# A nanobody against a hydroxyacyl-ACP dehydratase

A glutamate projected from a helix in the middle of this site, a charged group among alanines, isoleucines and an exposed strand edge. The target was 3-hydroxymyristoyl/3-hydroxydecanoyl-(acyl carrier protein) dehydratase from Marinilabiliaceae, and the binder was a nanobody. Every structure and binding change described here came from a computational model, and none was measured.

Target sequence: MQWTIEELIPQRPPFVFVDKVMNFSEGSVTTSFEIKQDGTLVFDGFMQEAGLIENIAQSAAALEGCNAKSNNCKVKVGFIGSVKNLEISRSPKVGEILETQVNILTNAMGVNVAEGIVKSSDEIVAKCVLNIFLKED

Starting nanobody: QVQLQESGGGLVQAGGSLRLSCAASGSTFNIFFMGWYRQAPGKLRELVAAIRSDGSTSYADSVKGRFTISRDNAKNTVYLQMNSLKAEDTAVYYCNAFQLGYWSLLYYWGQGTQVTVSS

This is the structural model for those sequences.
């Protein structure tokens, strides 16, 4: 991938929950993230629920960053209006690499409905749907 | 900013009960998740219980059936009812919340309240 995560999302260390973008299209992104012992929201060797949701949210931000870079446009500001259908099968541990896919299911009237699926070793560990309100400016 | 204030901790005999409260103040709109973590001396911090804005809850296995989390939305307050307390429940209990934001979550911690369970 030609862009670093710092070029794609506004968050900065220690509050970065995506290491890199693996691939993307206009409506989809796949990201990777390694859970480290000293990572934010890693307690007792396990990533907490908020860290998994943050990984999904920052992956959605990275998709917008990729779209903006590819189209030479300004990055749209996205407000997360809701988290729906949250399922967490387990808390992944230090050393696991999260592979997260975000798919835009619907984009209408300035609202993105984004499905996030977090996997580790091809096993789904978390998923949810984000409703994201985009500003056109 | 959101501030979280815990209360209700103290000394209790094994088999007894306590009710912890966590009041959120400040800019509290769009808090999605509130929960309780605990940390005993010499141990790592662990999740105890959580409640989400849709009412769904999560519990650590060690407290299922004994602890109940609930929420009073009018007061922006979360409660942890702790029944059948055991010595191993002794810990500092921390309130935690996260809030929906721009491309990210914002998350907050209280200062903690001590729970001590004596035999």
């Amino acid at each position: 991938m030609q862009w670093t995560i710092e070029e794609l999302i506004p968050q900065r260390p220690p509050f970065v929950f995506v290491d890199k973008v693996m691939n993307f299209s206009e409506g989809s992104v796949t990201t990777s993230f390694e859970i480290k012992q000293d990572g934010t929201l890693v307690f007792d060797g396990f990533m907490q629920e908020a860290g998994l949701i943050e990984n999904i949210a920052q992956s959605a931000a990275a998709l917008e960053g990729c779209n903006a870079k590819s189209n030479n446009c300004k990055v749209k500001v996205g407000f997360i209006g809701s988290v729906k259908n949250l399922e967490i099968s387990r808390s992944p541990k230090v050393g696991e690499i999260l592979e997260t896919q975000v798919n835009i299911l619907t984009n209408a009237m300035g609202v993105n409905v984004a499905e996030g699926i977090v996997k580790s070793s091809d096993e789904i560990v978390a998923k949810c749907v984000l409703n994201i309100f985009l500003k056109e400016d | 900013q959101v501030q979280l204030q815990e209360s209700g901790g103290g000394l209790v005999q094994a088999g007894g009960s306590l009710r912890l409260s966590c009041a959120a103040s400040g800019s509290t709109f769009n808090i999605f998740f509130m929960g309780w973590y605990r940390q005993a001396p010499g141990k790592l911090r662990e999740l105890v219980a959580a409640i989400r804005s849709d009412g769904s809850t999560s519990y650590a296995d060690s407290v299922k059936g004994r602890f109940t989390i609930s929420r009073d939305n009018a007061k922006n307050t979360v409660y942890l009812q702790m029944n059948s307390l055991k010595a191993e429940d002794t810990a500092v209990y921390y309130c935690n919340a996260f809030q929906l934001g721009y491309w990210s979550l914002l998350y907050y911690w209280g200062q903690g309240t001590q729970v001590t369970v004596s035999s």

Residues are numbered sequentially along each chain, without an antibody numbering scheme. That glutamate, the target's Glu54, hydrogen-bonded to the nanobody's CDR3, which also ran along the target strand from Val77 to Ser82. CDR1 and CDR2 approached the target's Glu49, while framework residues met the loop around its Phe43. Each round mutated the best design so far, called the parent.

## Round 1: N30M/S104I

N30M/S104I was predicted to bind much more weakly, and the starting design remained the parent. The variant could not be placed reliably on the target. In CDR1, Asn30 had only grazed the target's Phe79 and Ile80, whereas CDR3's Ser104 had hydrogen-bonded to Glu54. Isoleucine cannot supply that side-chain bond, making it the likelier culprit, though the mutations were not separated.

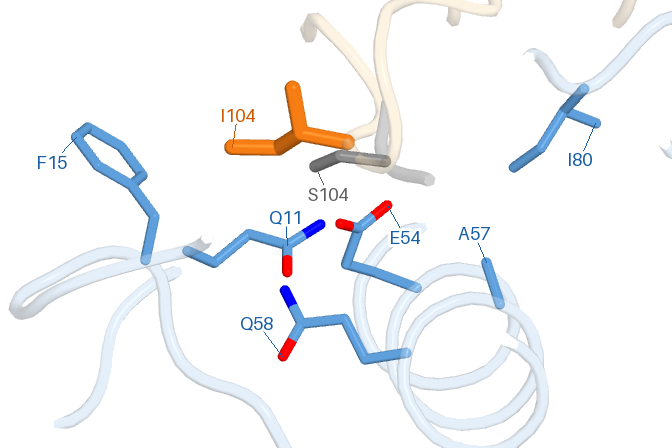
S104I, with the old side chain in gray, the new one in orange and target residues, including Gln11 and Glu54, in blue. These views use one predicted model apiece and draw its polar contacts as dashes; some don't hold up in repeat predictions, and the text doesn't count them.

## Round 2: Y102E

Y102E left predicted binding about the same and was not kept. Tyr102 in CDR3 had lain against the target's Val77 and Phe79, and glutamate retained only Val77. The ring's contact with Phe79 apparently contributed little.

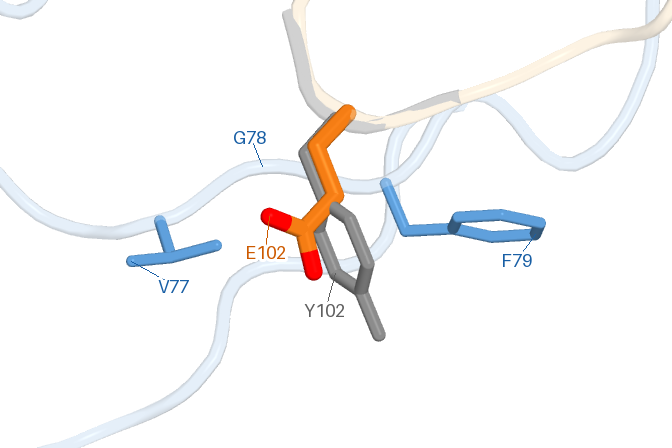
Y102E beside the target's Val77, Gly78 and Phe79.

## Round 3: N30F/S104N

The model predicted weaker binding for N30F/S104N, so the parent stayed. Phe30 settled against the target's Phe79, but Asn104 merely brushed Gln11, Glu54 and Ile80, without serine's hydrogen bond. Polarity alone may not suffice here, since a longer side chain puts its donor in a different place.

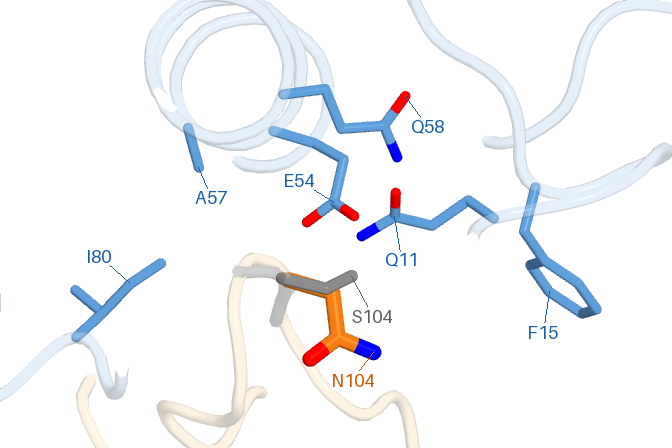
S104N near the target's Gln11, Glu54 and Ile80.

## Round 4: F32Q/W103L

With F32Q/W103L, predicted binding became much weaker, and the pair was dropped. No dependable complex emerged. CDR1's Phe32 had covered the target's Ile53, Val83 and Leu86. CDR3's Trp103 had filled a pocket lined by Ala60, Ala61, Glu64, Val77, Gly78, Ile132 and Leu134, hydrogen-bonding to the Lys76 backbone. Leucine lacks the indole's reach and its donor, so both hydrophobic patches probably suffered.

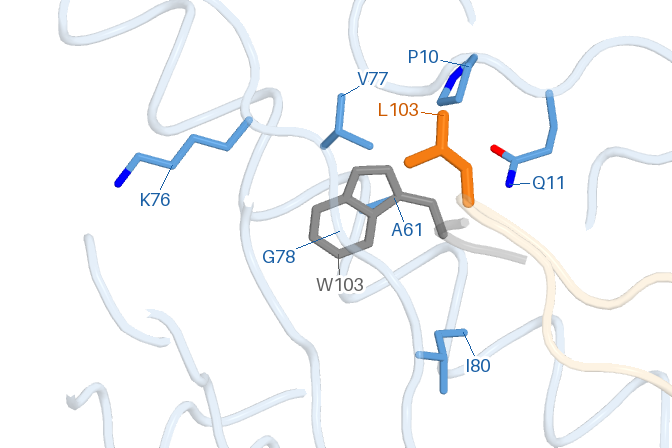
W103L, with the variant laid onto the earlier design's pose, near the target's Ala61, Lys76 and Val77.

## Round 5: F32Q/F98V

F32Q/F98V was predicted to bind more weakly and was set aside. Gln32 kept the target's Val83 but lost Ile53 and Leu86. In CDR3, Val98 still touched Ala50, which the nanobody's Phe33 now reached too. Glutamine may suit this nonpolar patch poorly. Because the complex still formed with F32Q, the previous round's collapse more likely involved W103L.

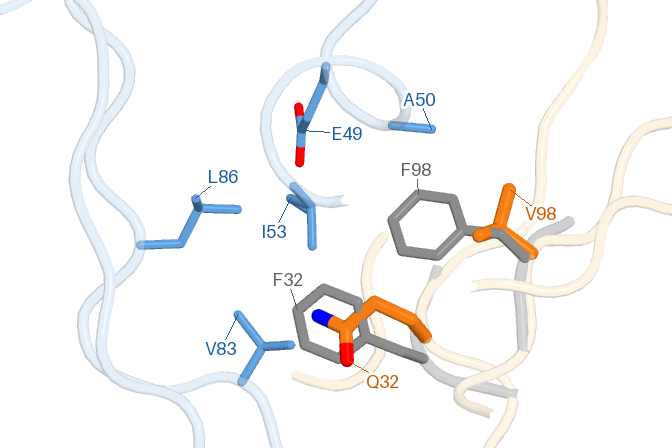
F32Q/F98V facing the target's Ala50, Ile53, Val83 and Leu86.

## Round 6: F33I/S58N

F33I/S58N was predicted to bind more tightly and became the parent. Ile33 in CDR1 rested against the target's Glu49, as phenylalanine had, while CDR2's Asn58 gave up serine's marginal contact with that residue. The nanobody's Phe98 gained contact with Leu41. A smaller residue at 33 may have let the surfaces settle together, but neither mutation can be credited alone.

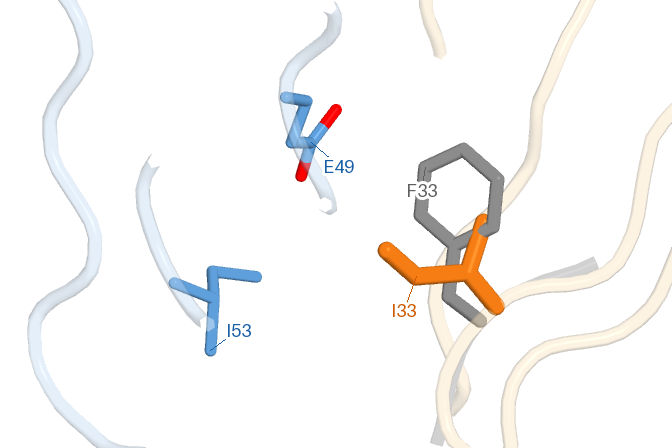
F33I beside the target's Glu49 and Ile53.

## Round 7: Y102S/S104Y

Much weaker binding was predicted for Y102S/S104Y, which went no further. Ser102 traded the ring's contacts with the target's Val77 and Phe79 for a hydrogen bond to the Gly78 backbone. Tyr104 still lay against Gln11 but lost the bond to Glu54. Since position 102 had tolerated glutamate, the bulky substitution at 104 was the more plausible cause.

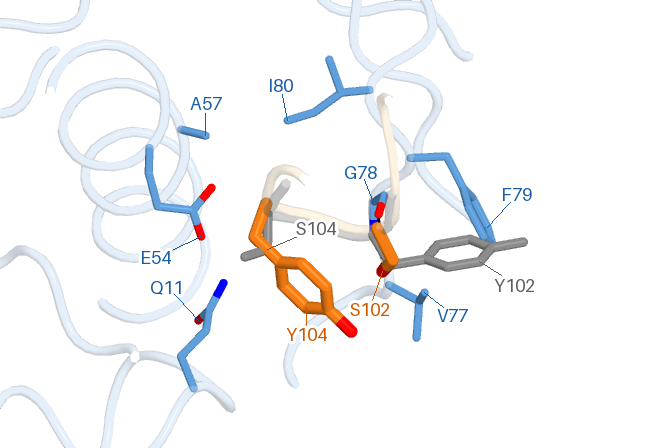
Y102S/S104Y among the target's Gln11, Glu54, Val77, Gly78 and Phe79.

## Round 8: F29S/W103F

F29S/W103F lowered the predicted affinity, leaving the parent in place. In CDR1, Ser29 lost phenylalanine's contact with the target's Phe79. Phe103 preserved the main-chain bonds to Gln11 and Gly78 and most of the pocket contacts, but it missed Leu134 and could not hydrogen-bond to Lys76. Phenylalanine looked like a partial substitute for tryptophan, although F29S may have shared the cost.

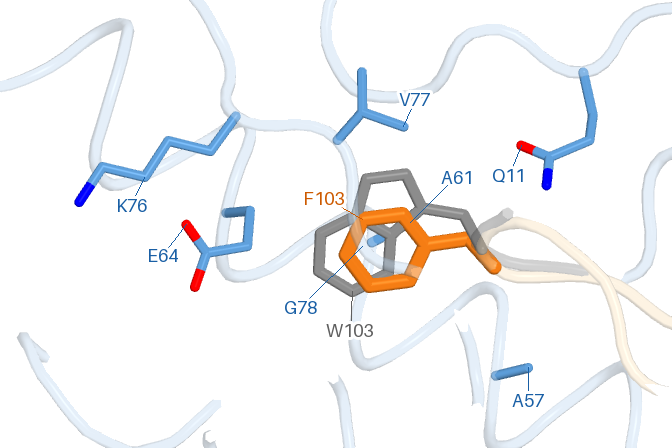
W103F near the target's Ala61, Glu64, Lys76 and Val77.

## Round 9: R52H

On its own, R52H was predicted to bind much more weakly, and it was discarded. CDR2's Arg52 had formed a salt bridge with the target's Glu49 while leaning on Leu86 and hydrogen-bonding to its backbone. Histidine managed only a hydrogen bond to Glu49. Nearby, the nanobody's Phe32 lost Leu86 and its Ile33 lost Glu49. Arginine's length and charge seemed to hold this corner together.

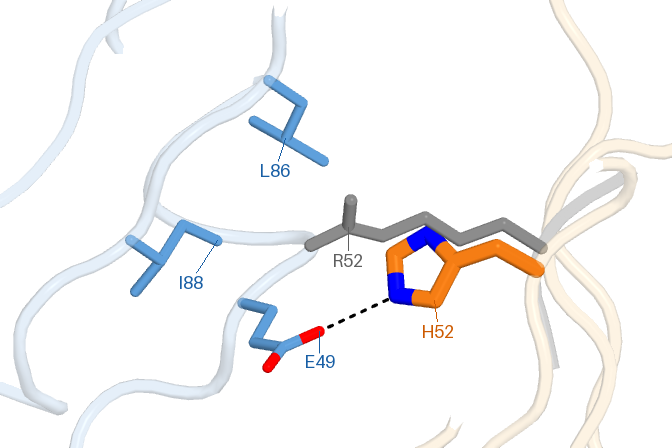
R52H with the target's Glu49, Leu86 and Ile88.

## Round 10: Y107P

Y107P, predicted to bind much more tightly, became the new parent. Pro107 in CDR3 met the target's Phe15 as tyrosine had, and Trp103 gained contact with Pro10. Framework Glu46 also came close to the target's Asp44, normally an unfavorable pairing. These contacts hardly explain so large a gain. Proline restricts the backbone and may have favored the loop's bound shape.

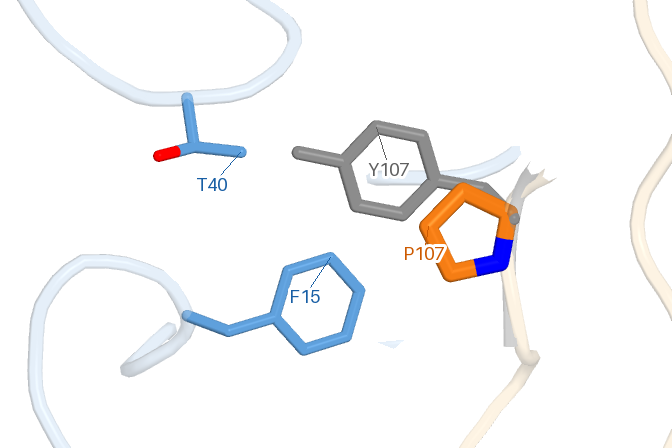
Y107P near the target's Phe15 and Thr40.

## Round 11: I33F/S104L

For I33F/S104L the prediction was much weaker binding, and the parent was retained. No convincing arrangement was found. In the parent, Ile33 touched the target's Glu49 and Ala50, and Ser104 hydrogen-bonded to both Gln11 and Glu54. Phe33 had been compatible with the starting complex, so suspicion fell mainly on leucine, a larger nonpolar group between polar partners.

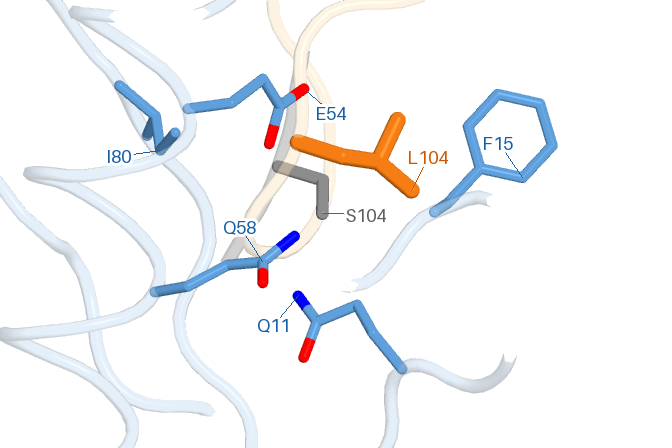
S104L near the target's Gln11, Glu54 and Gln58.

## Round 12: I33Y/L105V

I33Y/L105V was also predicted to bind much more weakly and was not adopted. CDR3's Val105 preserved leucine's contact with the target's Ile53 and its backbone bond to Glu54. Tyr33, however, lost Ala50 and only skimmed Glu49, while the nanobody's Phe32 lost Leu86 and Arg52 lost its bond to that residue's backbone. Framework Leu44 gained contact with Asp44 as Glu46 moved away. The larger ring may have shifted the nanobody, though valine could have contributed.

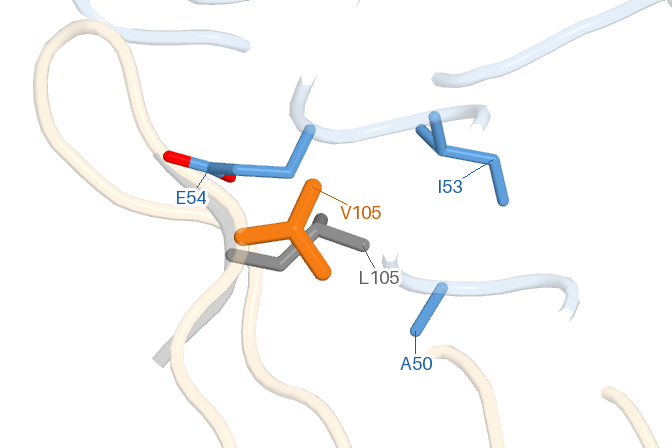
L105V beside the target's Ala50, Ile53 and Glu54.

## Round 13: R52S/L100I

Predicted binding fell sharply with R52S/L100I, so the parent was unchanged. The model found no trustworthy placement. Serine could not replace Arg52's salt bridge to the target's Glu49, echoing R52H. CDR3's Leu100 had lain on Ile80 and Ser82, and the effect of isoleucine's different branching remained unresolved.

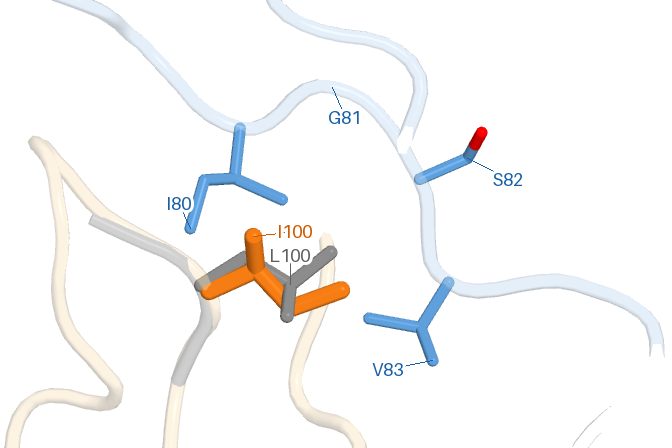
L100I along the target strand from Ile80 to Val83.

## Round 14: F32L/F98H

Tighter binding was predicted for F32L/F98H, which took over as parent. Leu32 kept only the target's Val83, and His98 maintained phenylalanine's contacts with Leu41 and Ala50. The contacts did not explain the gain. Unlike F32Q/F98V, this pair kept position 32 nonpolar and a ring at 98, and either might have mattered.

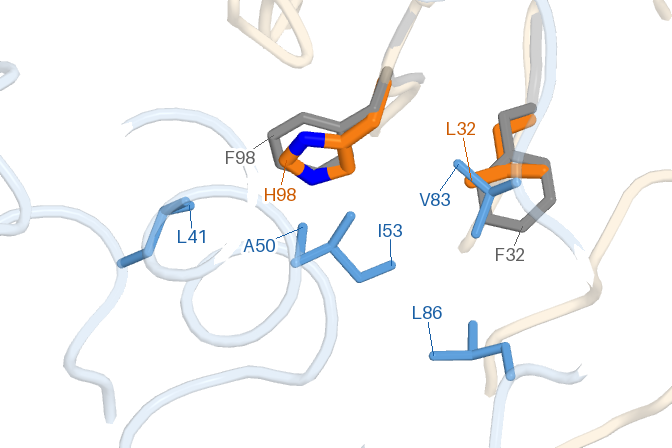
F32L/F98H facing the target's Leu41, Ala50 and Val83.

## Round 15: Y102K/L105P

Y102K/L105P was predicted to bind much more weakly and was left behind. It gave no reliable complex. Tyr102 had touched the target's Val77 and Phe79, while Leu105 had contacted Ile53 and bonded to Glu54 through its backbone. Proline has no amide hydrogen to donate, a likely problem here, although lysine's share was unknown.

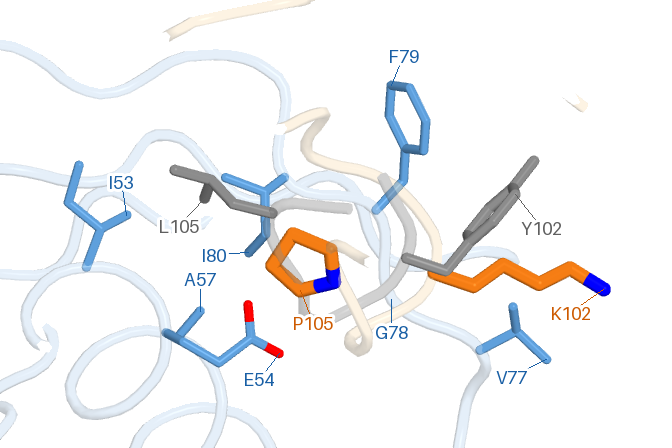
Y102K/L105P near the target's Ile53, Glu54, Val77 and Phe79.

## The resulting design

The best design came from round 14 and carried F32L/F33I/S58N/F98H/Y107P. It had a confidently modelled interface and was predicted to bind much more tightly than the starting nanobody.

Final sequence: QVQLQESGGGLVQAGGSLRLSCAASGSTFNILIMGWYRQAPGKLRELVAAIRSDGSTNYADSVKGRFTISRDNAKNTVYLQMNSLKAEDTAVYYCNAHQLGYWSLLPYWGQGTQVTVSS

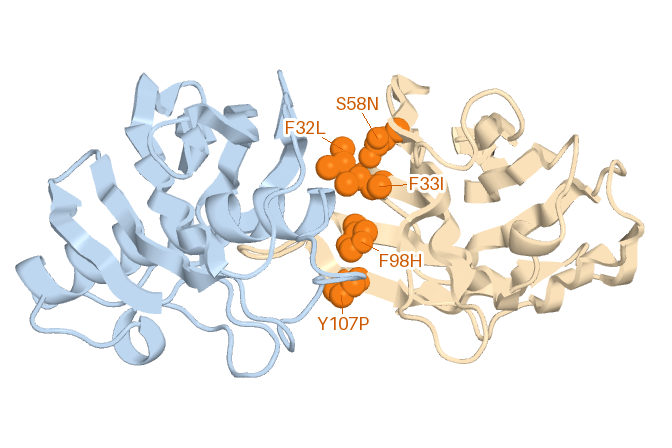
The final complex, with the target in pale blue, the nanobody in pale orange and side chains that differ from the start as orange spheres.

## What this target wants

The predictions favored a CDR3 with tryptophan at 103 filling the pocket around the target's Ala61 and Val77, and a small hydroxyl at 104 bonding to Gln11 and Glu54. Main-chain bonds from the nanobody's Gly101, Trp103 and Leu105 completed that anchor. Proline was favored at 107, while position 102 tolerated glutamate in place of its ring.

Outside CDR3, the model preferred a long, positive arginine at 52 to span the target's Glu49 and Leu86. Aliphatic residues at 32 and 33 and histidine at 98 appeared in improved designs, always through paired mutations. Framework Tyr37 and Trp109 covered the target's Phe43 but were never varied.

The clearest thing to avoid was replacing Arg52 with a shorter side chain. Paired mutations also argued against enlarging Ser104, shrinking Trp103, or placing glutamine at 32, tyrosine at 33 or proline at 105.